The target is UTP pyrophosphatase, given here as a sequence that may be one domain of it: MELKYLQAYPIELQNQVRSLITSQRLGAYLANRYGEKHAIQSDKALYQYVSRLKQANLRSAPQIDKVLFDNRLDLTHRALGLHTAVSRVQGGKLKSKKEIRIASLFKEAAPEFLEMIVVHELAHLKEHDHNKAFYKLCCYMLPDYHQREFDLRIYLTGKDLGQV
The first parent sequence is an 86-residue minibinder: MRRRRRRRLSREEERRLLRLFLEYAIEAFGDDMGKAVYVYFILELDLPEVEDEDDFEEALRANTDASEEDIEKAARAYEKAMEELE

Folding the sequences together gives this model.
């Protein structure tokens, strides 16, 4: 079976996830490691949450003008949330407006996954590409970032299969 | 004791090292495969600067909140991978 969220990972890790799927342990794997609910259920709460994380970790990064949950985001193999850095030029103004859009599925995901995707999007305020500097910044903000990203991709796989 | 100088690895040797490391890390962490992923990506990001298991332990301590037990497991996986690479 093809694991569309895990294609960038070594085959050895993909095979471990296939084992969880075939043995129906995927749900238990996640439940043993992650919480089930968080209180961030509105765009206002999300903005406050993102702003607190930015202030704590990235004070020098550009101001964020808008943060919202968006139920129409197209998740890709590498981008789990759609980061929309909207730069607008209005009548010769050289101002950039920064928007962060988080897929609405994160309302129902574990709080640790919401934190991971917010960290991911905040890192994009300073690093456009998914390069070494980007991931070092993610790990600076969230030391277990890589574990959470991998487990989030397991969660998304489980949702598609109806196992979570 | 005197630190053993490690030769620079070719790109092929680096890929083989990372594959071997991941196999040993999966074995070491068992059901906690997220931990194997975690240590794998730290090694991959810092591989040119990692010349021995002490360098790798230092990278883990500097960049993560991994427990000493997990750091020891990761260092053992690195040692096994390097031994097999030769």
């Amino acid at each position: 079976m093809e694991l569309k969220y895990l294609q960038a990972y070594p085959i050895e890790l993909q095979n471990q996830v296939r084992s969880l799927i075939t043995s129906q342990r995927l749900g238990a794997y996640l439940a043993n490691r992650y919480g089930e609910k968080h209180a961030i259920q509105s765009d206002k709460a999300l903005y406050q949450y993102v702003s607190r994380l930015k202030q704590a970790n990235l004070r020098s990064a550009p101001q964020i003008d808008k943060v919202l949950f968006d139920n129409r985001l197209d998740l890709t193999h590498r981008a789990l949330g759609l980061h929309t850095a909207v730069s607008r030029v209005q009548g010769g103004k050289l101002k950039s407006k920064k928007e962060i859009r988080i897929a609405s599925l994160f309302k129902e995901a574990a709080p640790e996954f919401l934190e991971m995707i917010v960290v991911h999007e905040l890192a994009h305020l300073k690093e456009h590409d998914h390069n070494k500097a980007f991931y070092k910044l993610c790990c600076y903000m969230l030391p277990d970032y890589h574990q959470r990203e991998f487990d989030l991709r397991i969660y998304l796989t489980g949702k598609d299969l109806g196992q979570v | 004791m005197r630190r053993r100088r490690r030769r620079r690895l070719s790109r092929e040797e680096e890929r083989r090292l990372l594959r071997l490391f991941l196999e040993y890390a999966i074995e070491a962490f068992g059901d906690d495969m997220g931990k194997a992923v975690y240590v794998y990506f730290i090694l991959e990001l810092d591989l040119p600067e990692v010349e021995d298991e002490d360098d790798f332990e230092e990278a883990l301590r500097a960049n993560t909140d991994a427990s000493e037990e997990d750091i020891e497991k990761a260092a053992r996986a690195y040692e096994k991978a390097m031994e097999e690479l030769e």
Structures and effects alike are computed, not measured: each effect reported below rests on how a structure prediction model scores the interface.

What happens when E86, the last residue of the binder, in a loop, becomes Q? The E86Q mutation is predicted to leave binding about unchanged. Neither E86 nor Q86 has a steady contact with the target, so removing this negative charge probably matters little because it sits away from the interface. The parent sequence stays as it was.

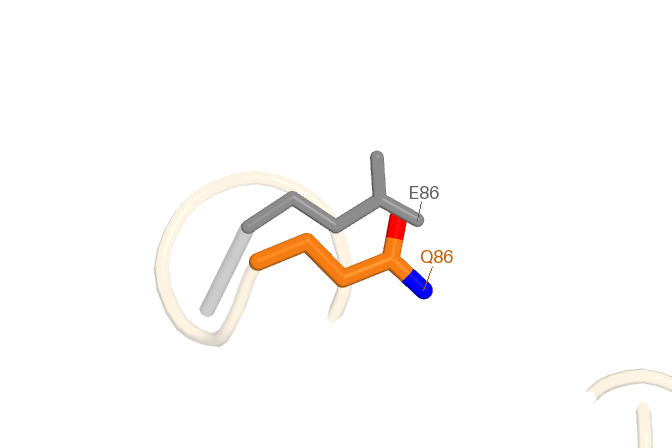
Close-up of E86Q, with the old side chain in gray and the new one in orange; the target is shown in blue in these views, but none of its residues is close enough to be drawn here. Each close-up shows one of several predicted models, with close polar atoms joined by dashes; the discussion ignores those that don't recur across predictions.

Now move to the loop between the binder's first two helices. Does D31 tolerate a swap to T? The D31T mutant is predicted to impair binding, so D31 is kept. In the parent sequence, D31 makes only slight contact with the target's R25 and Y29; T31 has no position the model is sure of. One plausible reason is the lost negative charge, which suits a neighborhood containing the target's R25.

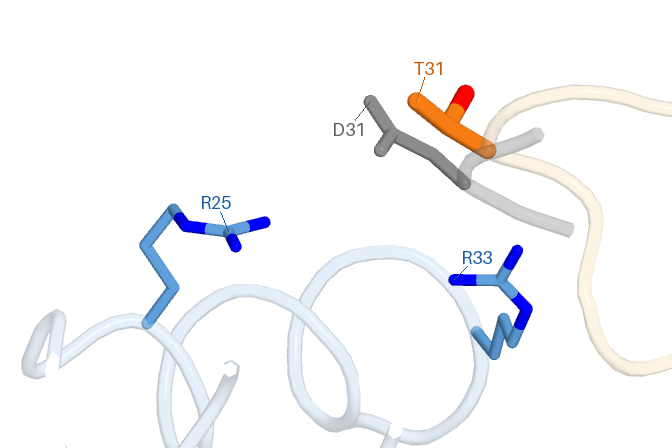
Close-up of D31T, with the target's R25 and R33.

How much depends on D65, in a later loop of the binder, if it becomes S? Very little: D65S is predicted to make no real difference to binding, and the parent sequence is retained. D65 rests against the target's P143, while the smaller S65 only grazes P143 and D144. The contact thins without a visible cost, which suggests that it contributes little.

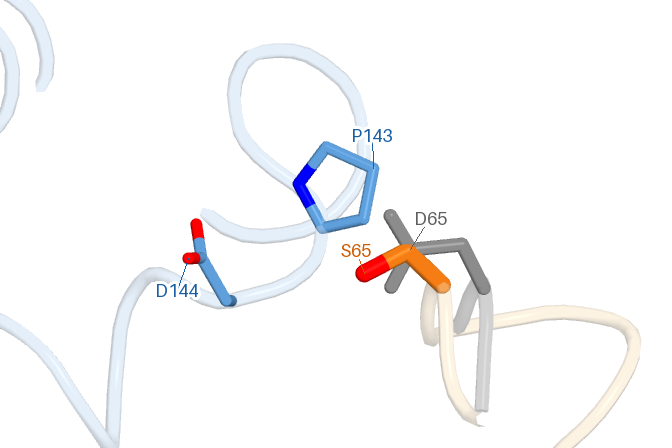
Close-up of D65S, with the target's P143 and D144.

M33 lies at the start of the binder's helix 2. Could N, a polar residue, take its place? M33N is predicted to impair binding severely, and M33 stays. The methionine nestles among the target's Q16, L20, Y29 and F150, whereas N33 is not placed with any confidence. A likely reason is polarity: an amide is a poor match for a site lined largely by L20 and two aromatic rings.

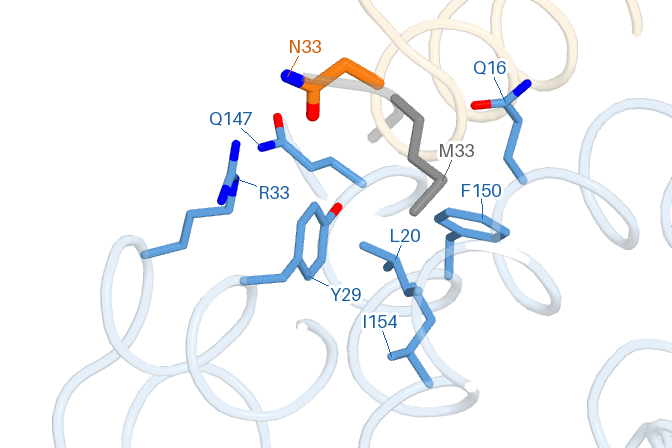
Close-up of M33N, laid onto the earlier design's pose, with the target's Q16, L20, Y29 and F150 among the residues drawn.

Next door is G34, which has no side chain beyond a hydrogen. What if it becomes L? The G34L mutation is predicted to impair binding, so the glycine remains. G34's backbone hydrogen-bonds to the target's Y29; with L34, the model offers no dependable placement. The added bulk may get in the way of that close backbone approach.

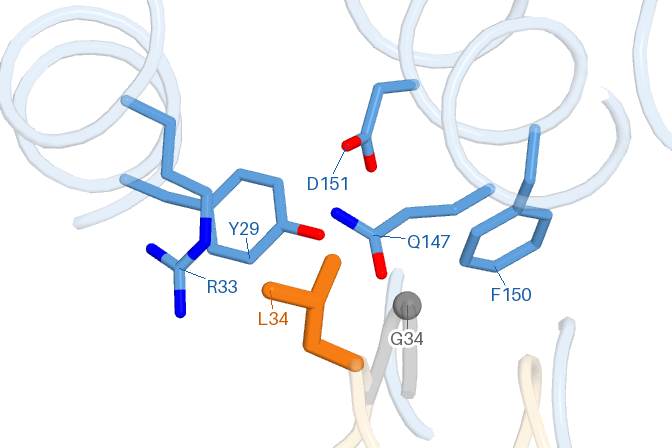
Close-up of G34L, with the target's Y29, R33, Q147, F150 and D151.

D32 is the last loop residue before helix 2. Can a large aromatic Y stand in for it? D32Y is predicted to impair binding by a large margin, and D32 is kept. In the parent sequence, D32 forms a salt bridge with the target's R33. Y32 has no trustworthy pose and, being uncharged, cannot replace that salt bridge, which is the probable source of the loss.

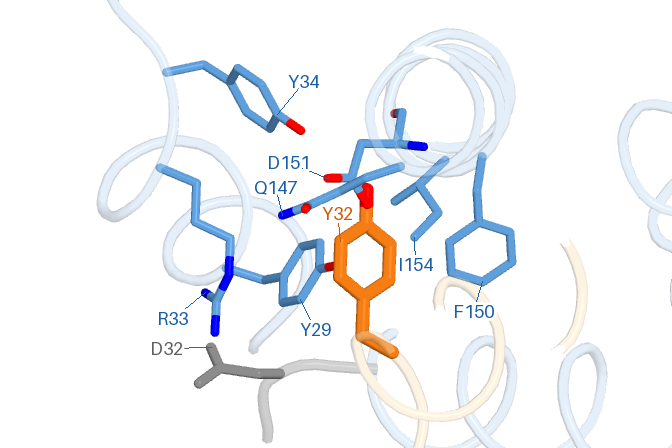
Close-up of D32Y, laid onto the earlier design's pose, with the target's Y29, R33 and F150 among the residues drawn.

On helix 1, L22 could be exchanged for another hydrophobic residue, F. Is hydrophobic character enough? Apparently not: L22F is predicted to impair binding severely, and L22 stays. The leucine fits against the target's P10, E12 and L13, but the model cannot settle F22 there. Since both residues are hydrophobic, the larger size of phenylalanine is the likelier problem.

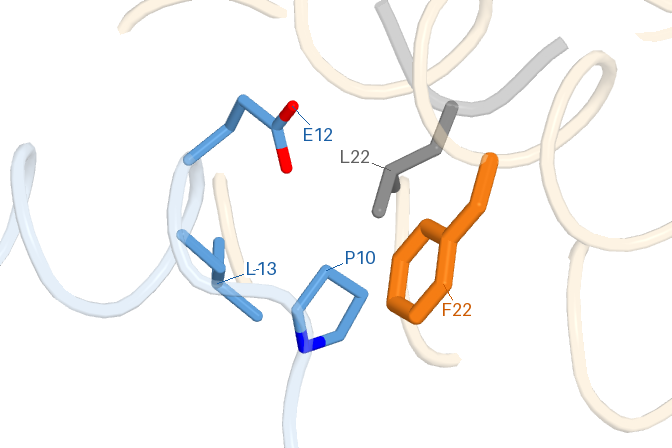
Close-up of L22F, with the target's P10, E12 and L13.

Y40, on helix 2, differs from F by a single hydroxyl. Does removing it matter? The Y40F mutant is predicted to bind about as well as the parent sequence, which is left unchanged. Both Y40 and F40 lie against the target's P10, although M33 loses its contact with the target's L20. The hydroxyl seems dispensable as long as the ring remains.

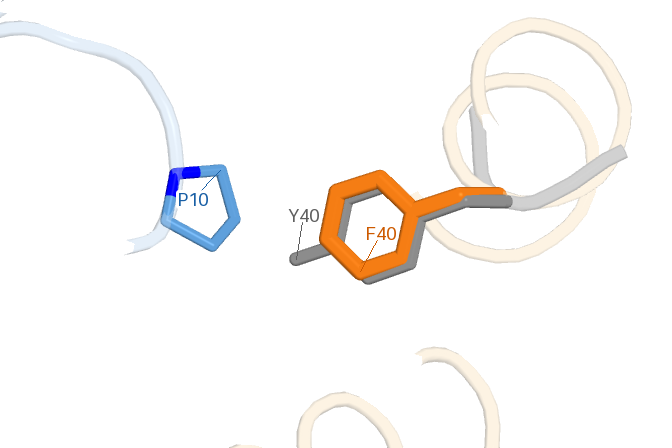
Close-up of Y40F, with the target's P10.

E23, on helix 1, is an acidic residue. What does the neutral N do in its place? E23N is predicted to have little effect on binding, and E23 is retained. E23 sits near the target's E12, an unfavorable pairing of like charges; N23 removes the clash of charge but touches E12 only lightly. Meanwhile, G34 loses its backbone hydrogen bond to the target's Y29, a change that may offset any relief.

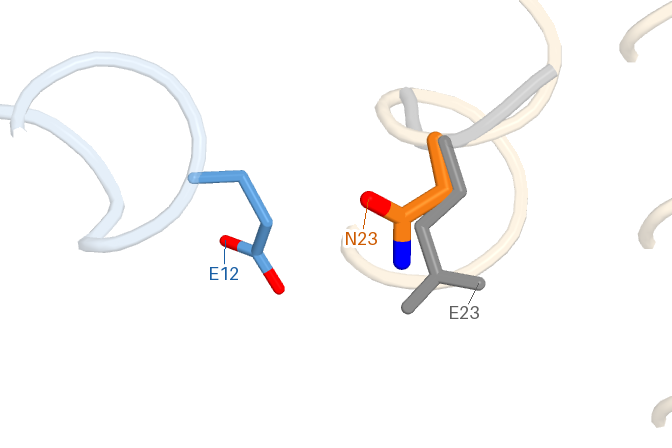
Close-up of E23N, with the target's E12.

Return to M33. Instead of a small polar residue, how about the long, positively charged R? M33R is predicted to impair binding severely, so M33 holds its place again. The methionine's contacts with the target's Q16, L20, Y29 and F150 give way to an R33 with no reliable position. Charge is a likely obstacle, as burying it against hydrophobic residues is costly.

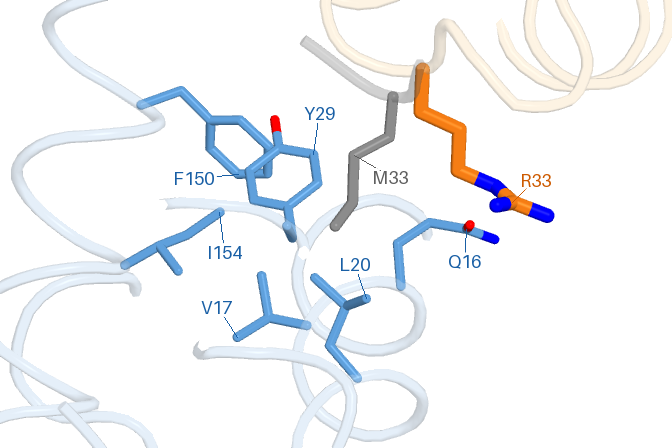
Close-up of M33R, with the target's Q16, L20, Y29 and F150 among the residues drawn.

Back at Y40, what if the entire ring goes, leaving the small S? The Y40S mutant is predicted to impair binding by a wide margin, and Y40 stays. Y40 covers the target's P10; S40 has no well-defined pose against it. Set beside Y40F, this suggests that the aromatic ring is what counts here, since a hydroxyl on a small side chain does not compensate.

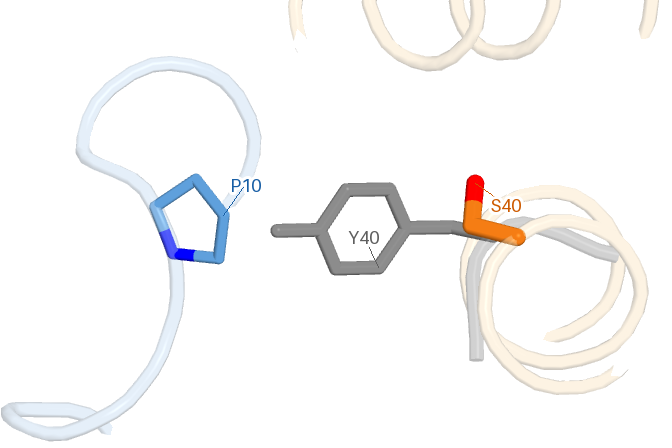
Close-up of Y40S, with the target's P10.

And D32 once more: would the smaller, purely hydrophobic I do better in that loop than Y? I32 fares badly too, as D32I is predicted to impair binding severely. The parent sequence keeps D32 and its salt bridge with the target's R33. I32 has no firm placement and no charge. Two very different uncharged residues fail the same way, which supports the idea that the negative charge matters.

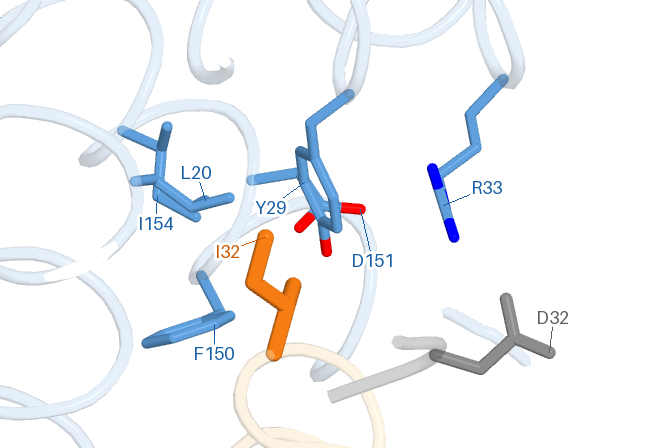
Close-up of D32I, laid onto the earlier design's pose, with the target's L20, Y29, R33 and F150 among the residues drawn.

At position 33, one more option is I, which is hydrophobic like M but branched. What does M33I do? It is predicted to improve binding greatly, and I33 enters the parent sequence. Both side chains touch the same target residues: Q16, L20, Y29 and F150. The contacts therefore do not explain the size of the gain. The more compact, branched shape may simply fit better, while hydrophobic character is preserved.

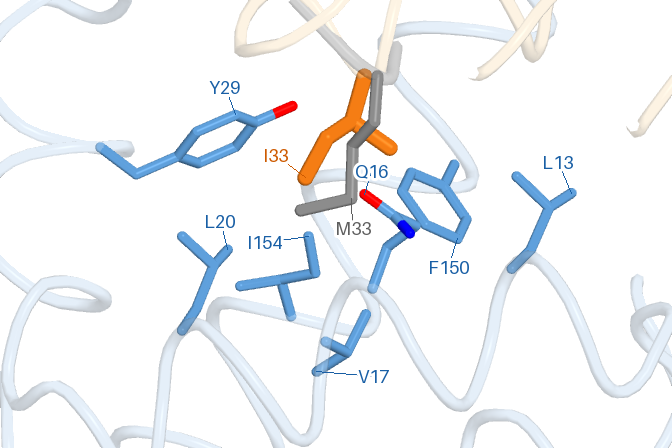
Close-up of M33I, with the target's Q16, L20, Y29 and F150 among the residues drawn.

With I33 in place, consider I26 on helix 1. Can H, which is more polar, replace it? I26H is predicted to impair binding severely, so I26 remains. I26 lies against the target's E12, L13 and Q16. H26 gains a hydrogen bond to Q16 but keeps contact with that residue alone. Elsewhere, Y38 picks up the target's D144, and D31 loses its backbone hydrogen bond to R33. Lost hydrophobic contact is a reasonable explanation, one that the new hydrogen bond does not make up for.

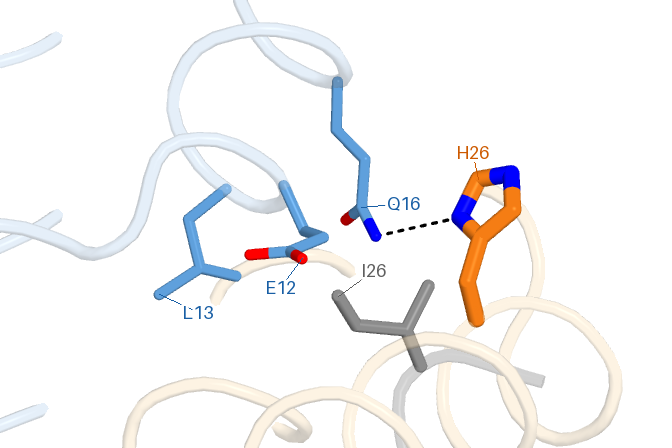
Close-up of I26H, with the target's E12, L13 and Q16.

V37, in helix 2, could shrink to A. Does the interface miss the lost carbons? On the contrary, V37A is predicted to improve binding, and A37 joins I33 in the parent sequence. Both V37 and A37 contact the target's L13 and F150. The neighboring Y38 changes more: it now hydrogen-bonds to the backbone of the target's P143 and also touches P143 and D144. The smaller side chain may let the helix settle more favorably.

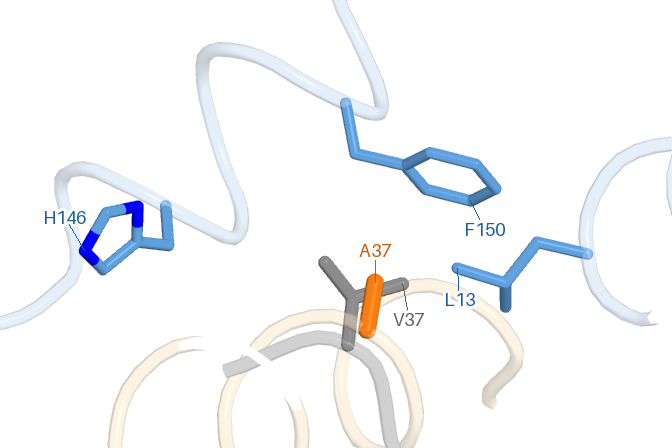
Close-up of V37A, with the target's L13, H146 and F150.

Y38 now has that hydrogen bond and contacts with the target's P143, D144 and Q147. What if it is replaced by the smaller, acidic D? Y38D is predicted to improve binding, and D38 is carried forward along with I33 and A37. D38 gives up P143 and D144, and touches H146 and Q147 instead; D65 also no longer sits near the like-charged D144. The contact lists do not clearly account for the gain, though an acid may suit a place beside H146, which can carry a positive charge.

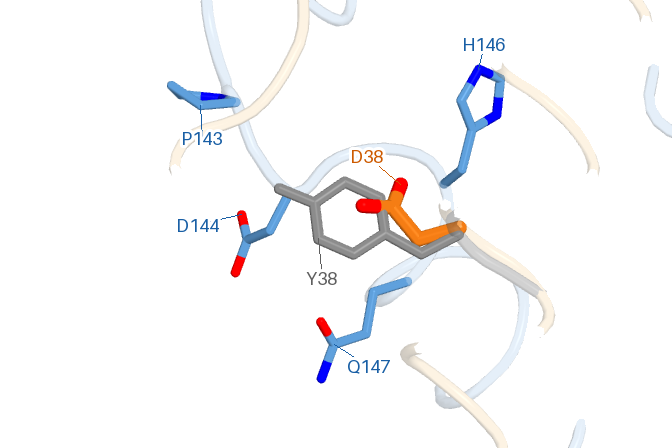
Close-up of Y38D, with the target's P143, D144, H146 and Q147.

Further along helix 2, D46 faces two lysines. Does its charge matter as much as that of D32? It seems not: D46N is predicted to leave binding about the same, and D46 stays. D46 forms salt bridges with the target's K132 and K136, while N46 has only a faint contact with K136. This pairing may add little to the interface, perhaps because long lysine side chains are flexible.

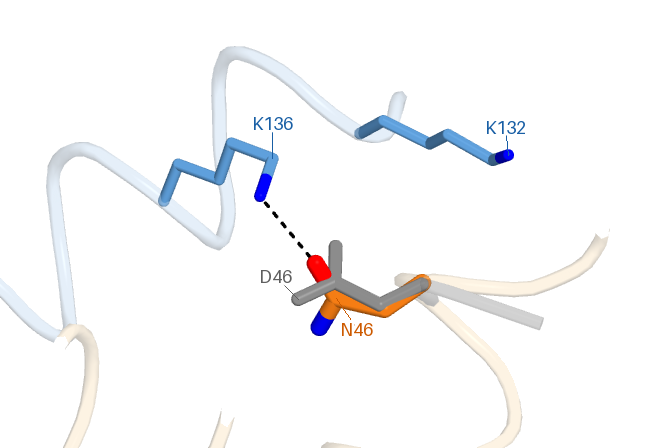
Close-up of D46N, with the target's K132 and K136.

Finally, F41 on helix 2 is a large aromatic residue. How does the binder cope when it becomes A? The F41A mutant is predicted to bind about as well as the parent sequence, which keeps F41. F41 reaches the target's Y9, L82 and H146; A41 retains only H146. I26 gains contact with L13, while L45 loses K132. The contacts alone do not explain why so large a trim costs so little.

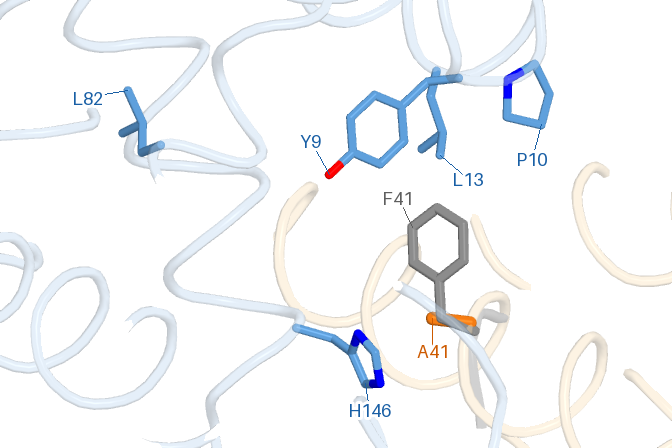
Close-up of F41A, with the target's Y9, L82 and H146 among the residues drawn.

The best design is therefore the parent sequence carrying M33I, V37A and Y38D, predicted to bind far better than the starting one: MRRRRRRRLSREEERRLLRLFLEYAIEAFGDDIGKAADVYFILELDLPEVEDEDDFEEALRANTDASEEDIEKAARAYEKAMEELE

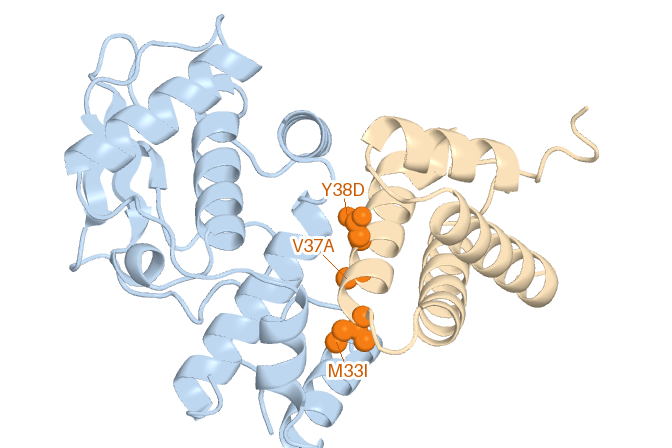
The whole final complex, with the target in pale blue, the binder in pale orange, and the side chains that differ from the start as orange spheres.

What does this target want from a binder? The predictions favor a hydrophobic core on two helices. Position 33 needs a hydrophobic side chain against L20, Y29 and F150: I is favored over M, while N and R are to be avoided. Position 22 favors L over the bulkier F, and position 26 favors I over the more polar H. Position 40 needs an aromatic ring over P10, with or without the hydroxyl.

Around the loop, keep an acid at position 32 to pair with R33, and prefer D to T at position 31. Keep G at position 34, where L is predicted to do harm.

Two preferences deserve more caution. A small A at position 37 was tried only alongside I33, and D at position 38 only alongside I33 and A37, so neither is known to help in other backgrounds. Nor is Y38's hydrogen bond to P143 a safe guide, since losing it came with a predicted gain.

Positions 23, 41, 46, 65 and 86 tolerated the single changes tried, which makes them reasonable places to vary. Above all, avoid putting polar or charged groups into the hydrophobic core, adding bulk at positions 22 and 34, or judging a mutation by its number of contacts alone.